# Antibody Fv variants against a DUF3055 protein

The target is a DUF3055 domain-containing protein from Alicyclobacillaceae, possibly represented here by a single domain. Its binding site comprises an exposed strand, acidic helical segments and neighbouring loops.

Target: MQDDALMYEELESTETRYVGYIGEKDRLDFVITRTAHFYGKKLVACLQTRRIAILDANEAEDPELLVELFDIDTHEAYSLANFLSGRLSV

Starting Fv: VH: QVQLVQSGGEVKKPGASVKVSCKASGYTFNVFGASWVRQAPGQGLEWMGWILPVLRDIKYAQKVQGRVSMTIDTHTSTANMELRSLRSDDTAVYYCAKVSILFVETKLLGVMHVWGQGTTVTVSS VL: DVVMTQSPLSLPVTLGQPASISCRSSQSVVYLGTNTFLSWFQQRPGQSPRRLIYKASNRASGVPDRFSGSGSGTDFTLKISRVEAEDVGVYYCMQTLYLPITFGGGTKVEIK

Predicted starting complex, target first:
């Protein structure tokens, strides 16, 4: 392995949660990985919109941020904020 | 809900250094990414760079490369930007902005949602 | 670097009349179809910039509905349907799809 290609490497055993959210129009499926790597933030992937964000529960309380991060309908943003912030607090 | 509170204005001589701080206020203690933007008097906005500690990513705009250092103090939730070898054309208001990390396919993007109030730096003889 | 060009540079308007500001990018700021990384900011005299529009057309929280954004690809427009005295200031577009992050040169809105 060439050391000049490696920026960093750390190993971690993680818990990943698969969470389904029923929206007004469509379902959204999130993959949420808990990690010490991100200073208390989690890796959050939205499968339908193909968006991946690194965020915490406080950030997820902001509906406008969620629209921008996950490319969702603004009408669903408040409901998703309540839902996702709760899932990120566990 | 979160506010970014920046350090006070400074007057410096050419050749000196300045350190501008940016503290997350009213926020549960968490590490954040910070982007820095400056605005010279009567001029537009110019991006200086960002530091994304979660990704260990630091990028500096070419115009300030070699003179700037950006750091995050995780204990105090404070971003710092130091600009060295000051010149008169570094006179500007310096803003910090909180960056939320987004990946879209292969692109890394920074969402700049919350901005600090600005710090005036004046460089004069 | 992506060059963001705004027009006009100065826009004197009569109170109550519409205003329109153009922003053109040197390359598309839309990624994968509908992912648009174009924002509009307002800077009132003596204040820090305030985000008005994100994702080209979404109003930020607390922004009056007289502000609207439109456009796609390389051509974007900010409209104020009925200009009020508090709308005086400089307006900037910003793209975040490419580094370095770049801003338009600004459009100064003033009351005639």
């Amino acid at each position: 392995m060439q050391d000049d290609a490696l920026m960093y490497e750390e190993l971690e055993s993680t818990e990943t949660r698969y969470v389904g959210y029923i929206g007004e129009k469509d379902r959204l499926d999130f993959v949420i990985t808990r990690t010490a790597h991100f200073y208390g933030k989690k890796l959050v992937a939205c499968l339908q919109t193909r968006r991946i964000a690194i965020l915490d529960a406080n950030e997820a309380e902001d509906p406008e941020l969620l629209v921008e991060l996950f490319d969702i309908d603004t009408h669903e943003a408040y409901s998703l904020a309540n839902f996702l912030s709760g899932r990120l607090s566990v | 809900q979160v506010q970014l509170v920046q350090s006070g204005g400074e007057v410096k001589k050419p050749g000196a250094s300045v350190k501008v701080s940016c503290k997350a206020s009213g926020y549960t203690f968490n590490v954040f990414g910070a982007s820095w933007v400056r605005q010279a008097p009567g001029q537009g906005l110019e991006w200086m760079g960002w530091i994304l500690p979660v990704l260990r990513d630091i990028k500096y705009a070419q115009k300030v490369q070699g003179r700037v250092s950006m750091t995050i103090d995780t204990h105090t939730s404070t971003a710092n930007m130091e600009l060295r070898s000051l010149r008169s054309d570094d006179t500007a208001v310096y803003y910090c902005a909180k960056v939320s990390i987004l990946f879209v396919e292969t692109k890394l993007l920074g969402v700049m949602h919350v901005w600090g109030q600005g710090t005036t730096v004046t460089v004069s003889s | 670097d992506v060059v963001m060009t705004q027009s006009p540079l100065s826009l004197p308007v009569t109170l109550g009349q519409p205003a329109s500001i153009s922003c053109r990018s040197s390359q598309s700021v839309v990624y994968l179809g509908t992912n648009t990384f174009l924002s509009w900011f307002q800077q009132r005299p003596g204040q820090s910039p305030r985000r008005l529009i994100y994702k080209a057309s979404n109003r930020a929280s607390g922004v009056p509905d007289r502000f609207s954004g439109s456009g796609s690809g390389t051509d974007f427009t900010l409209k104020i349907s009925r200009v009020e005295a508090e709308d005086v200031g400089v307006y900037y577009c910003m793209q975040t799809l490419y580094l370095p992050i770049t801003f338009g040169g600004g459009t100064k809105v003033e009351i005639k």

All structures and binding effects below are model predictions, not experimental findings. Numbering is sequential along each chain; antibody residues are marked heavy or light. Each variant is compared with the parent, the best design up to that point.

## Heavy V31->L

With heavy V31->L, the binder is predicted to bind about as before. Either side chain rests against target Y39 from CDR-H1, so the extra carbon apparently adds little. Valine stays.

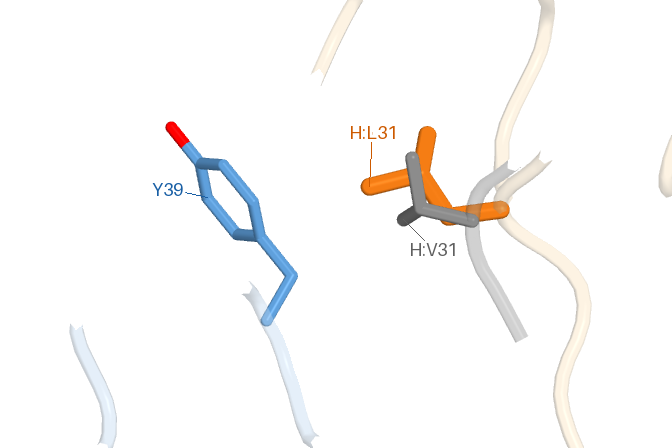
Heavy V31->L beside target Y39, with the old side chain gray, the new one orange and target residues blue. The close-ups each come from a single predicted structure, whose polar contacts are dashed; only those that persist from model to model count as bonds in the text.

## Heavy F29->Y

Should heavy F29->Y be made, recognition is predicted to improve. The CDR-H1 phenylalanine has no persistent target contact, whereas tyrosine lies against target G40, D56 and N58 and hydrogen-bonds to the A57 backbone. Heavy Y27 also gains contacts with target K41 and D56. The added hydroxyl plausibly helps seat the loop, and this variant becomes the parent.

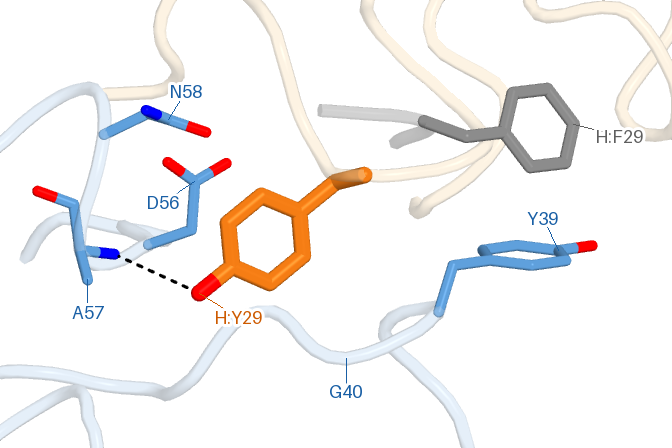
Heavy F29->Y with target Y39, G40, D56, A57 and N58.

## Heavy T28->R, heavy I101->S, light Y54->Q

There is reason to expect that heavy T28->R, heavy I101->S and light Y54->Q together make binding much weaker. No reliable complex is obtained. In the parent, heavy T28 hydrogen-bonds to target N58, heavy I101 meets target I54 through both backbone and side chain, and light Y54 covers target E64, V67 and E68. Losing hydrophobic cover at the strand could matter, but the mutations cannot be separated. All are discarded.

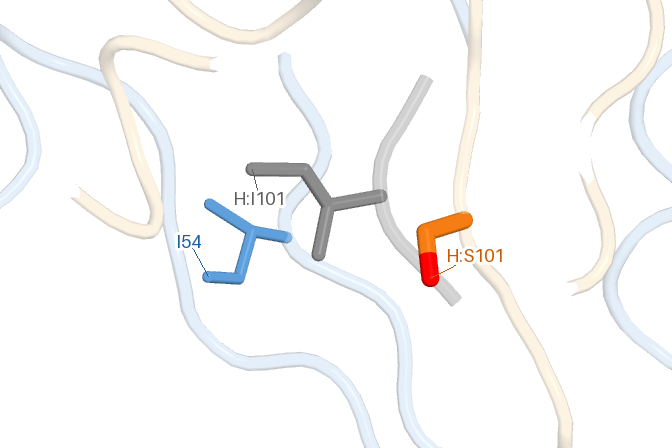
Heavy I101->S beside target I54, overlaid on the parent's pose.

## Heavy L102->E

With heavy L102->E, the modelled binder binds far less avidly. The parent's CDR-H3 leucine touches target R51 and L69, while the variant cannot be placed reliably. Burying a carboxylate beside L69, near an acidic helix, probably costs more than R51 can repay. The mutation is dropped.

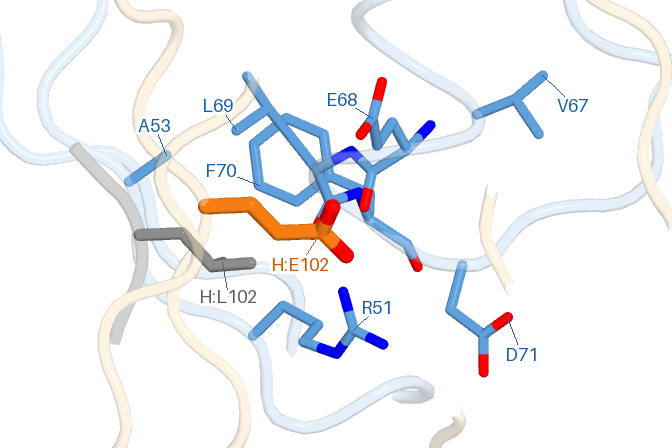
Heavy L102->E overlaid on the parent's pose, with target R51, A53 and V67 through D71.

## Heavy V54->T

Should heavy V54->T be made, predicted recognition continues essentially unaltered. Threonine shares valine's branched shape and keeps the CDR-H2 contacts with target F38 and I54, suggesting that a hydroxyl is tolerated here. The parent is retained.

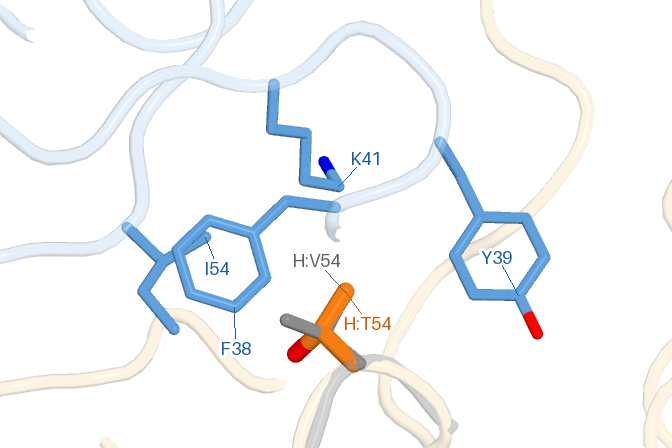
Heavy V54->T with target F38, Y39, K41 and I54.

## Heavy V111->H

Heavy V111->H is expected to make binding much weaker. This CDR-H3 valine sits against target E68 and L69, and with histidine no dependable binding arrangement emerges. A larger, polar ring may not fit against the helix. Valine is kept.

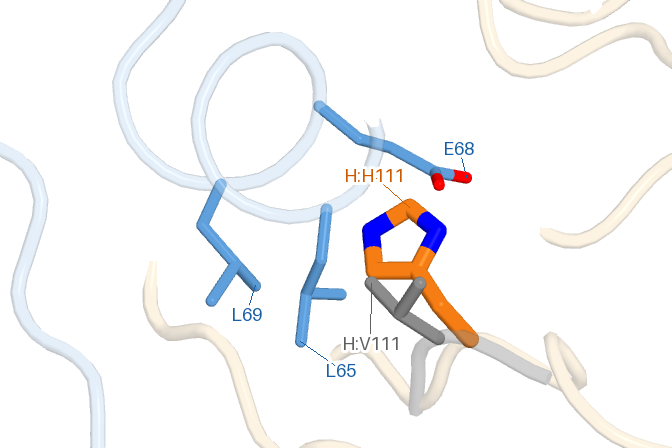
Heavy V111->H with target L65, E68 and L69.

## Heavy L102->A

With heavy L102->A, the binder is predicted to bind more avidly. Alanine trades leucine's contact with target R51 for A53 and keeps L69, which heavy S100 now also reaches. Heavy F103 and H113 lose some packing, but a small, uncharged side chain may let CDR-H3 settle better between strand and helix. This is the new parent.

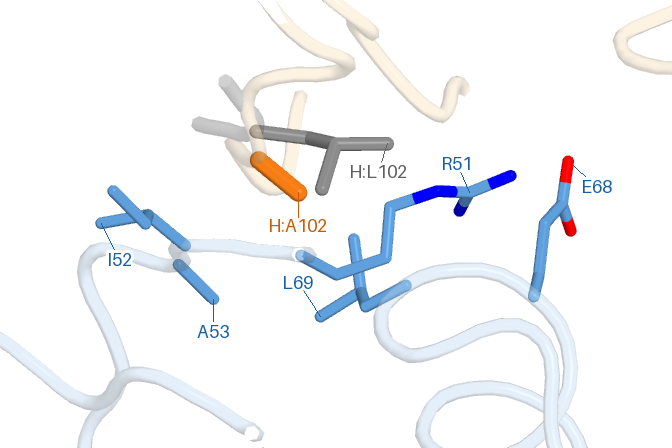
Heavy L102->A with target R51, I52, A53, E68 and L69.

## Heavy G110->P, heavy H113->N, light A56->V

Should heavy G110->P, heavy H113->N and light A56->V be combined, computed recognition remains much the same. Heavy 110 and light 56 have no lasting target contact before or after. At heavy 113, histidine's hydrogen bond to target D62 and packing against E64 give way to glancing contact with D62 and L65. None is adopted.

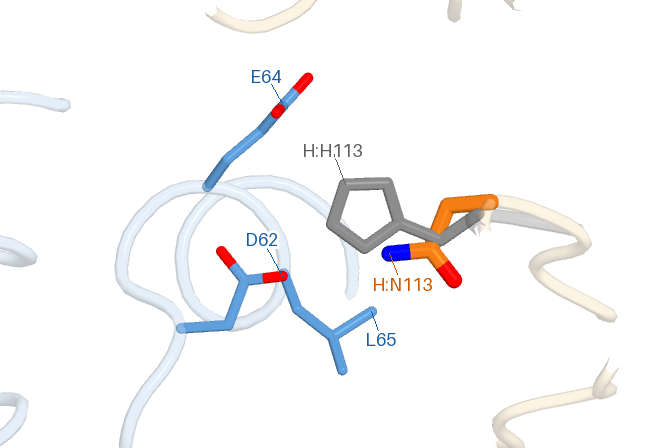
Heavy H113->N with target D62, E64 and L65.

## Heavy H113->Q

There is reason to expect that heavy H113->Q makes binding weaker. Glutamine only grazes target D62, E64 and L65. Despite new contacts elsewhere, heavy Y27 loses its hydrogen bonds to target K41 and D56. Since asparagine also gives up the D62 bond, that loss alone is an unlikely explanation. The parent stands.

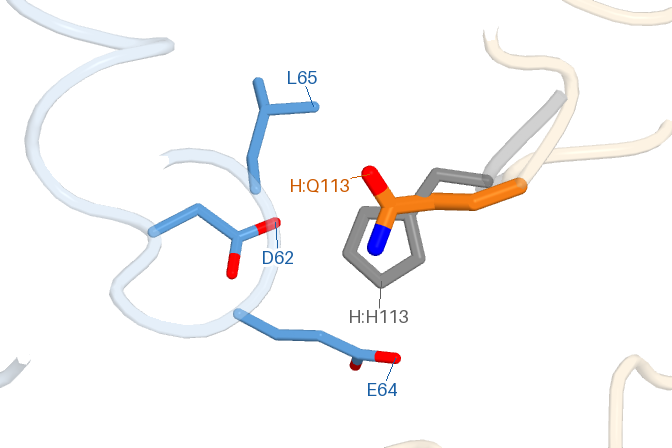
Heavy H113->Q with target D62, E64 and L65.

## Light Y54->H

With light Y54->H, predicted avidity for the target hardly changes. Of this framework tyrosine's partners, target E64, V67 and E68, histidine keeps only E68. A new hydrogen bond from light S61 to target Y78 may compensate. Tyrosine remains.

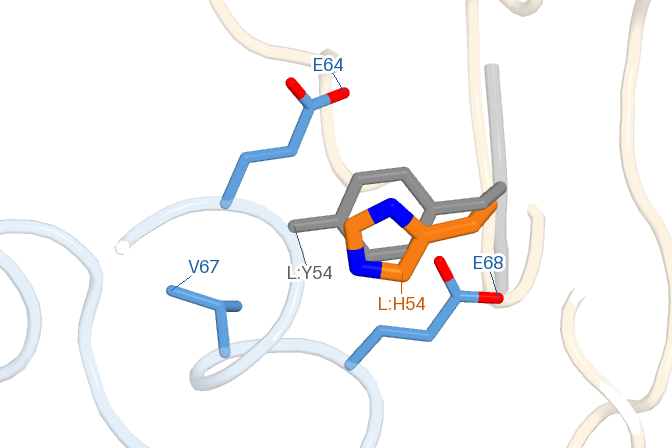
Light Y54->H with target E64, V67 and E68.

## Heavy Y29->M, light Y54->R, light N58->S

Should heavy Y29->M, light Y54->R and light N58->S be made, recognition is predicted to deteriorate. Methionine keeps target G40 and D56 but loses N58 and the A57 hydrogen bond. Arginine keeps target V67 and E68 but not E64, which also loses its salt bridge to light R51. Light 58 stays clear of the target. No single cause is isolated, and the set is discarded.

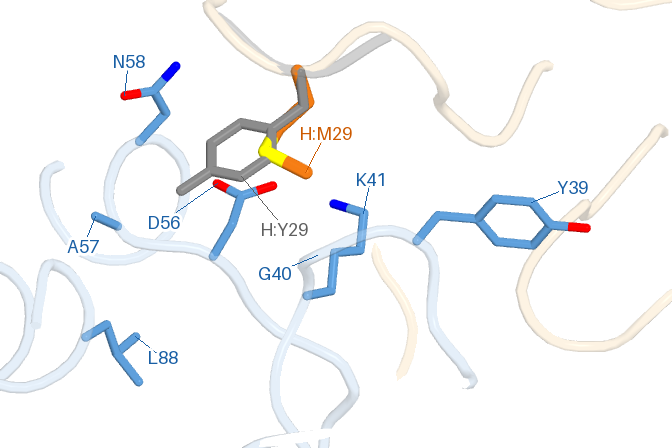
Heavy Y29->M with target Y39 through K41, D56 through N58, and L88.

## Heavy F103->Q

Heavy F103->Q is expected to make binding weaker. Both residues form the same backbone hydrogen bond with target I52, so the contacts do not explain the result. Phenylalanine may support the shape of CDR-H3, and it is retained.

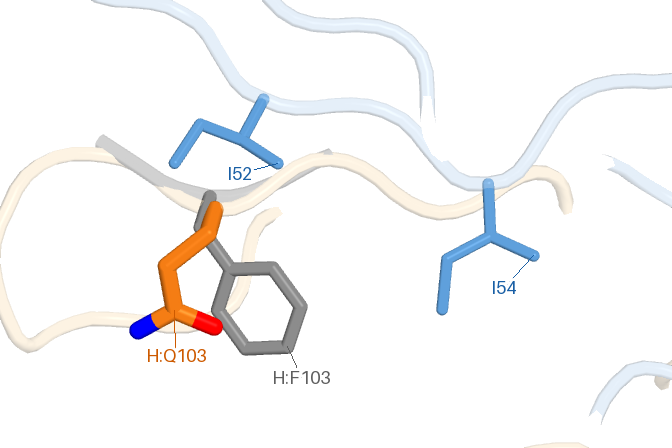
Heavy F103->Q with target I52 and I54.

## Heavy G33->L

With heavy G33->L, the modelled binder binds more avidly. Glycine makes no stable contact and leucine merely brushes target K41. Meanwhile heavy L109 gains target E68 and L69, and heavy T28 loses its hydrogen bonds to target N58. The benefit is probably indirect, perhaps from firmer loop support. The variant becomes the parent.

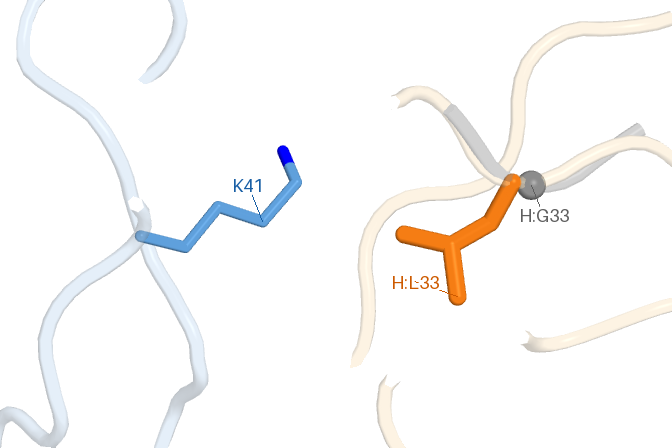
Heavy G33->L beside target K41.

## Heavy V111->M

Should heavy V111->M be made, computed recognition deteriorates. Valine now touches target L65 and E68; methionine keeps both and adds L69. Together with the histidine result, this suggests that compact fit matters more here than reach. Valine stays.

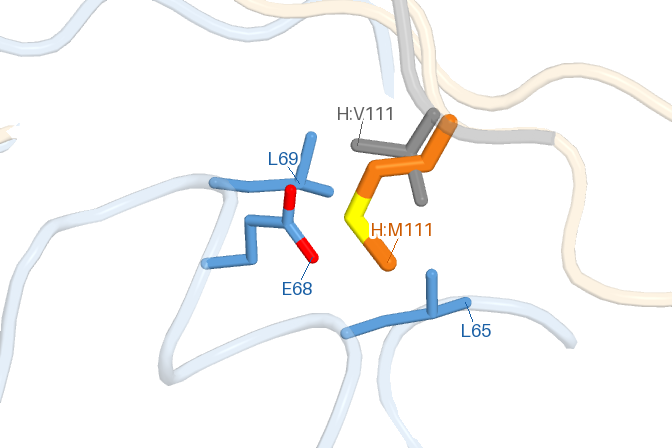
Heavy V111->M with target L65, E68 and L69.

## Heavy L33->A, P53->R and R56->K

There is reason to expect that heavy L33->A, P53->R and R56->K together make binding weaker. Alanine loses the faint contact with target K41, while arginine meets target Y39 more fully than proline. Lysine preserves the salt bridge to target E10 but loses Y8. Heavy Y27 also releases target K41 and D56. Individual contributions are unresolved, and none is kept.

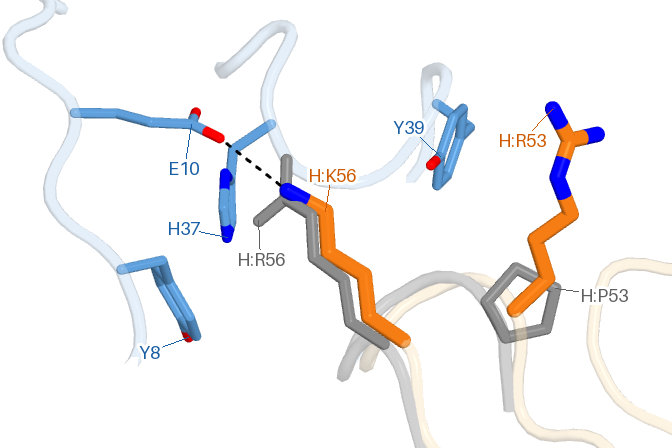
Heavy R56->K and P53->R with target Y8, E10, H37 and Y39.

## Light Y54->S

With light Y54->S, the binder is predicted to bind much as before. Serine gives up target E64 and V67 but hydrogen-bonds to E68. As with histidine, tyrosine's broad coverage seems dispensable. The parent is unchanged.

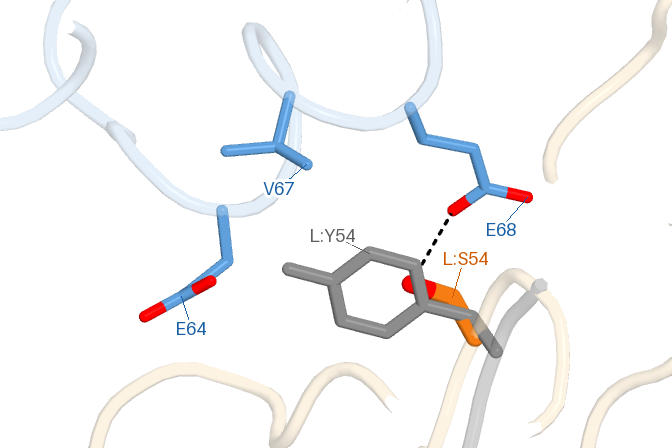
Light Y54->S with target E64, V67 and E68.

## Heavy Y29->L, G110->P and H113->N

Should heavy Y29->L, G110->P and H113->N be combined, recognition is predicted to improve. Tyrosine in this parent touches target D56 and N58, whereas leucine lies against G40, K41 and D56. Proline remains off the target, and asparagine, like this parent's histidine, makes only marginal contact. The earlier neutral set containing P110 and N113 hints at a role for leucine, but its different background prevents attribution. All three are carried forward.

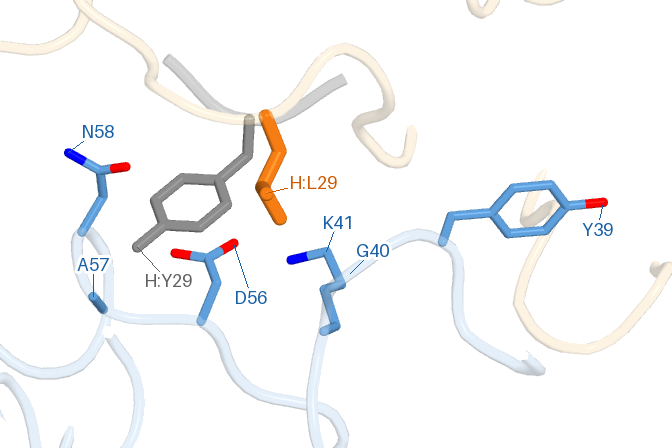
Heavy Y29->L with target Y39 through K41 and D56 through N58.

## Heavy L109->R

Heavy L109->R is expected to make binding weaker. The CDR-H3 leucine skims target R51 and E68; arginine leans on E68 without forming a salt bridge. An unpaired positive charge near target R51 may be unfavorable. Leucine is retained.

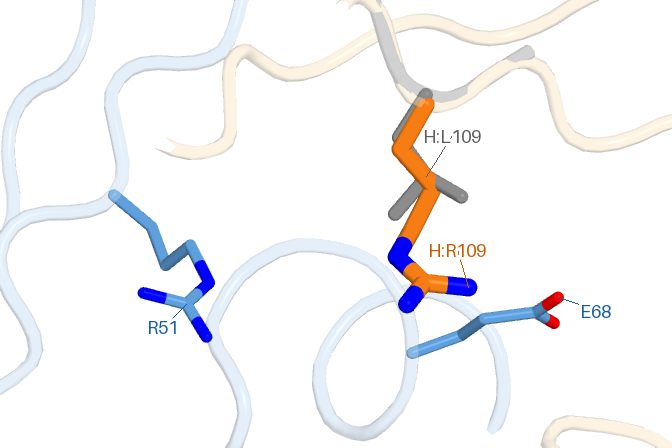
Heavy L109->R with target R51 and E68.

## Best design and the target's preferences

The best design carries heavy F29->L, G33->L, L102->A, G110->P and H113->N. It has a confidently modelled interface and is predicted to bind far better than the starting Fv.

Final Fv: VH: QVQLVQSGGEVKKPGASVKVSCKASGYTLNVFLASWVRQAPGQGLEWMGWILPVLRDIKYAQKVQGRVSMTIDTHTSTANMELRSLRSDDTAVYYCAKVSIAFVETKLLPVMNVWGQGTTVTVSS VL: DVVMTQSPLSLPVTLGQPASISCRSSQSVVYLGTNTFLSWFQQRPGQSPRRLIYKASNRASGVPDRFSGSGSGTDFTLKISRVEAEDVGVYYCMQTLYLPITFGGGTKVEIK

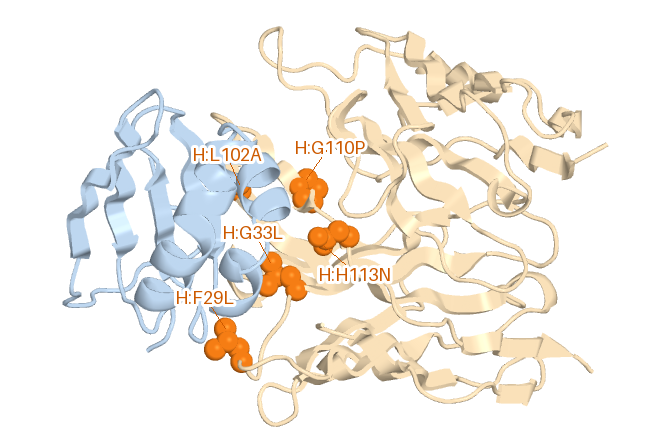
The final complex, with the target pale blue, the binder pale orange and side chains differing from the start as orange spheres.

The predictions favor a CDR-H3 that pairs with the target strand, through backbone bonds from heavy I101 and F103 to target I54 and I52. They favor small, uncharged alanine at heavy 102, against target A53 and L69, and compact valine at heavy 111, against target L65 and E68. Phenylalanine at heavy 103 and leucine at heavy 33 and 109 are preferred despite little direct side-chain contact.

In CDR-H1, heavy Y27 hydrogen-bonds to target K41 and D56, and the same patch accommodates tyrosine or, in the final combination, leucine at heavy 29. Salt bridges surround this core: heavy R56, K98 and E105 pair with target E10, E59 and R50, and light R51 and K55 with target E68 and D71, although none is tested alone.

Heavy 31, heavy 54 and light 54 tolerate the single substitutions tried. The predictions disfavor glutamate at heavy 102, larger side chains at heavy 111, glutamine at heavy 103 or 113, and arginine at heavy 109.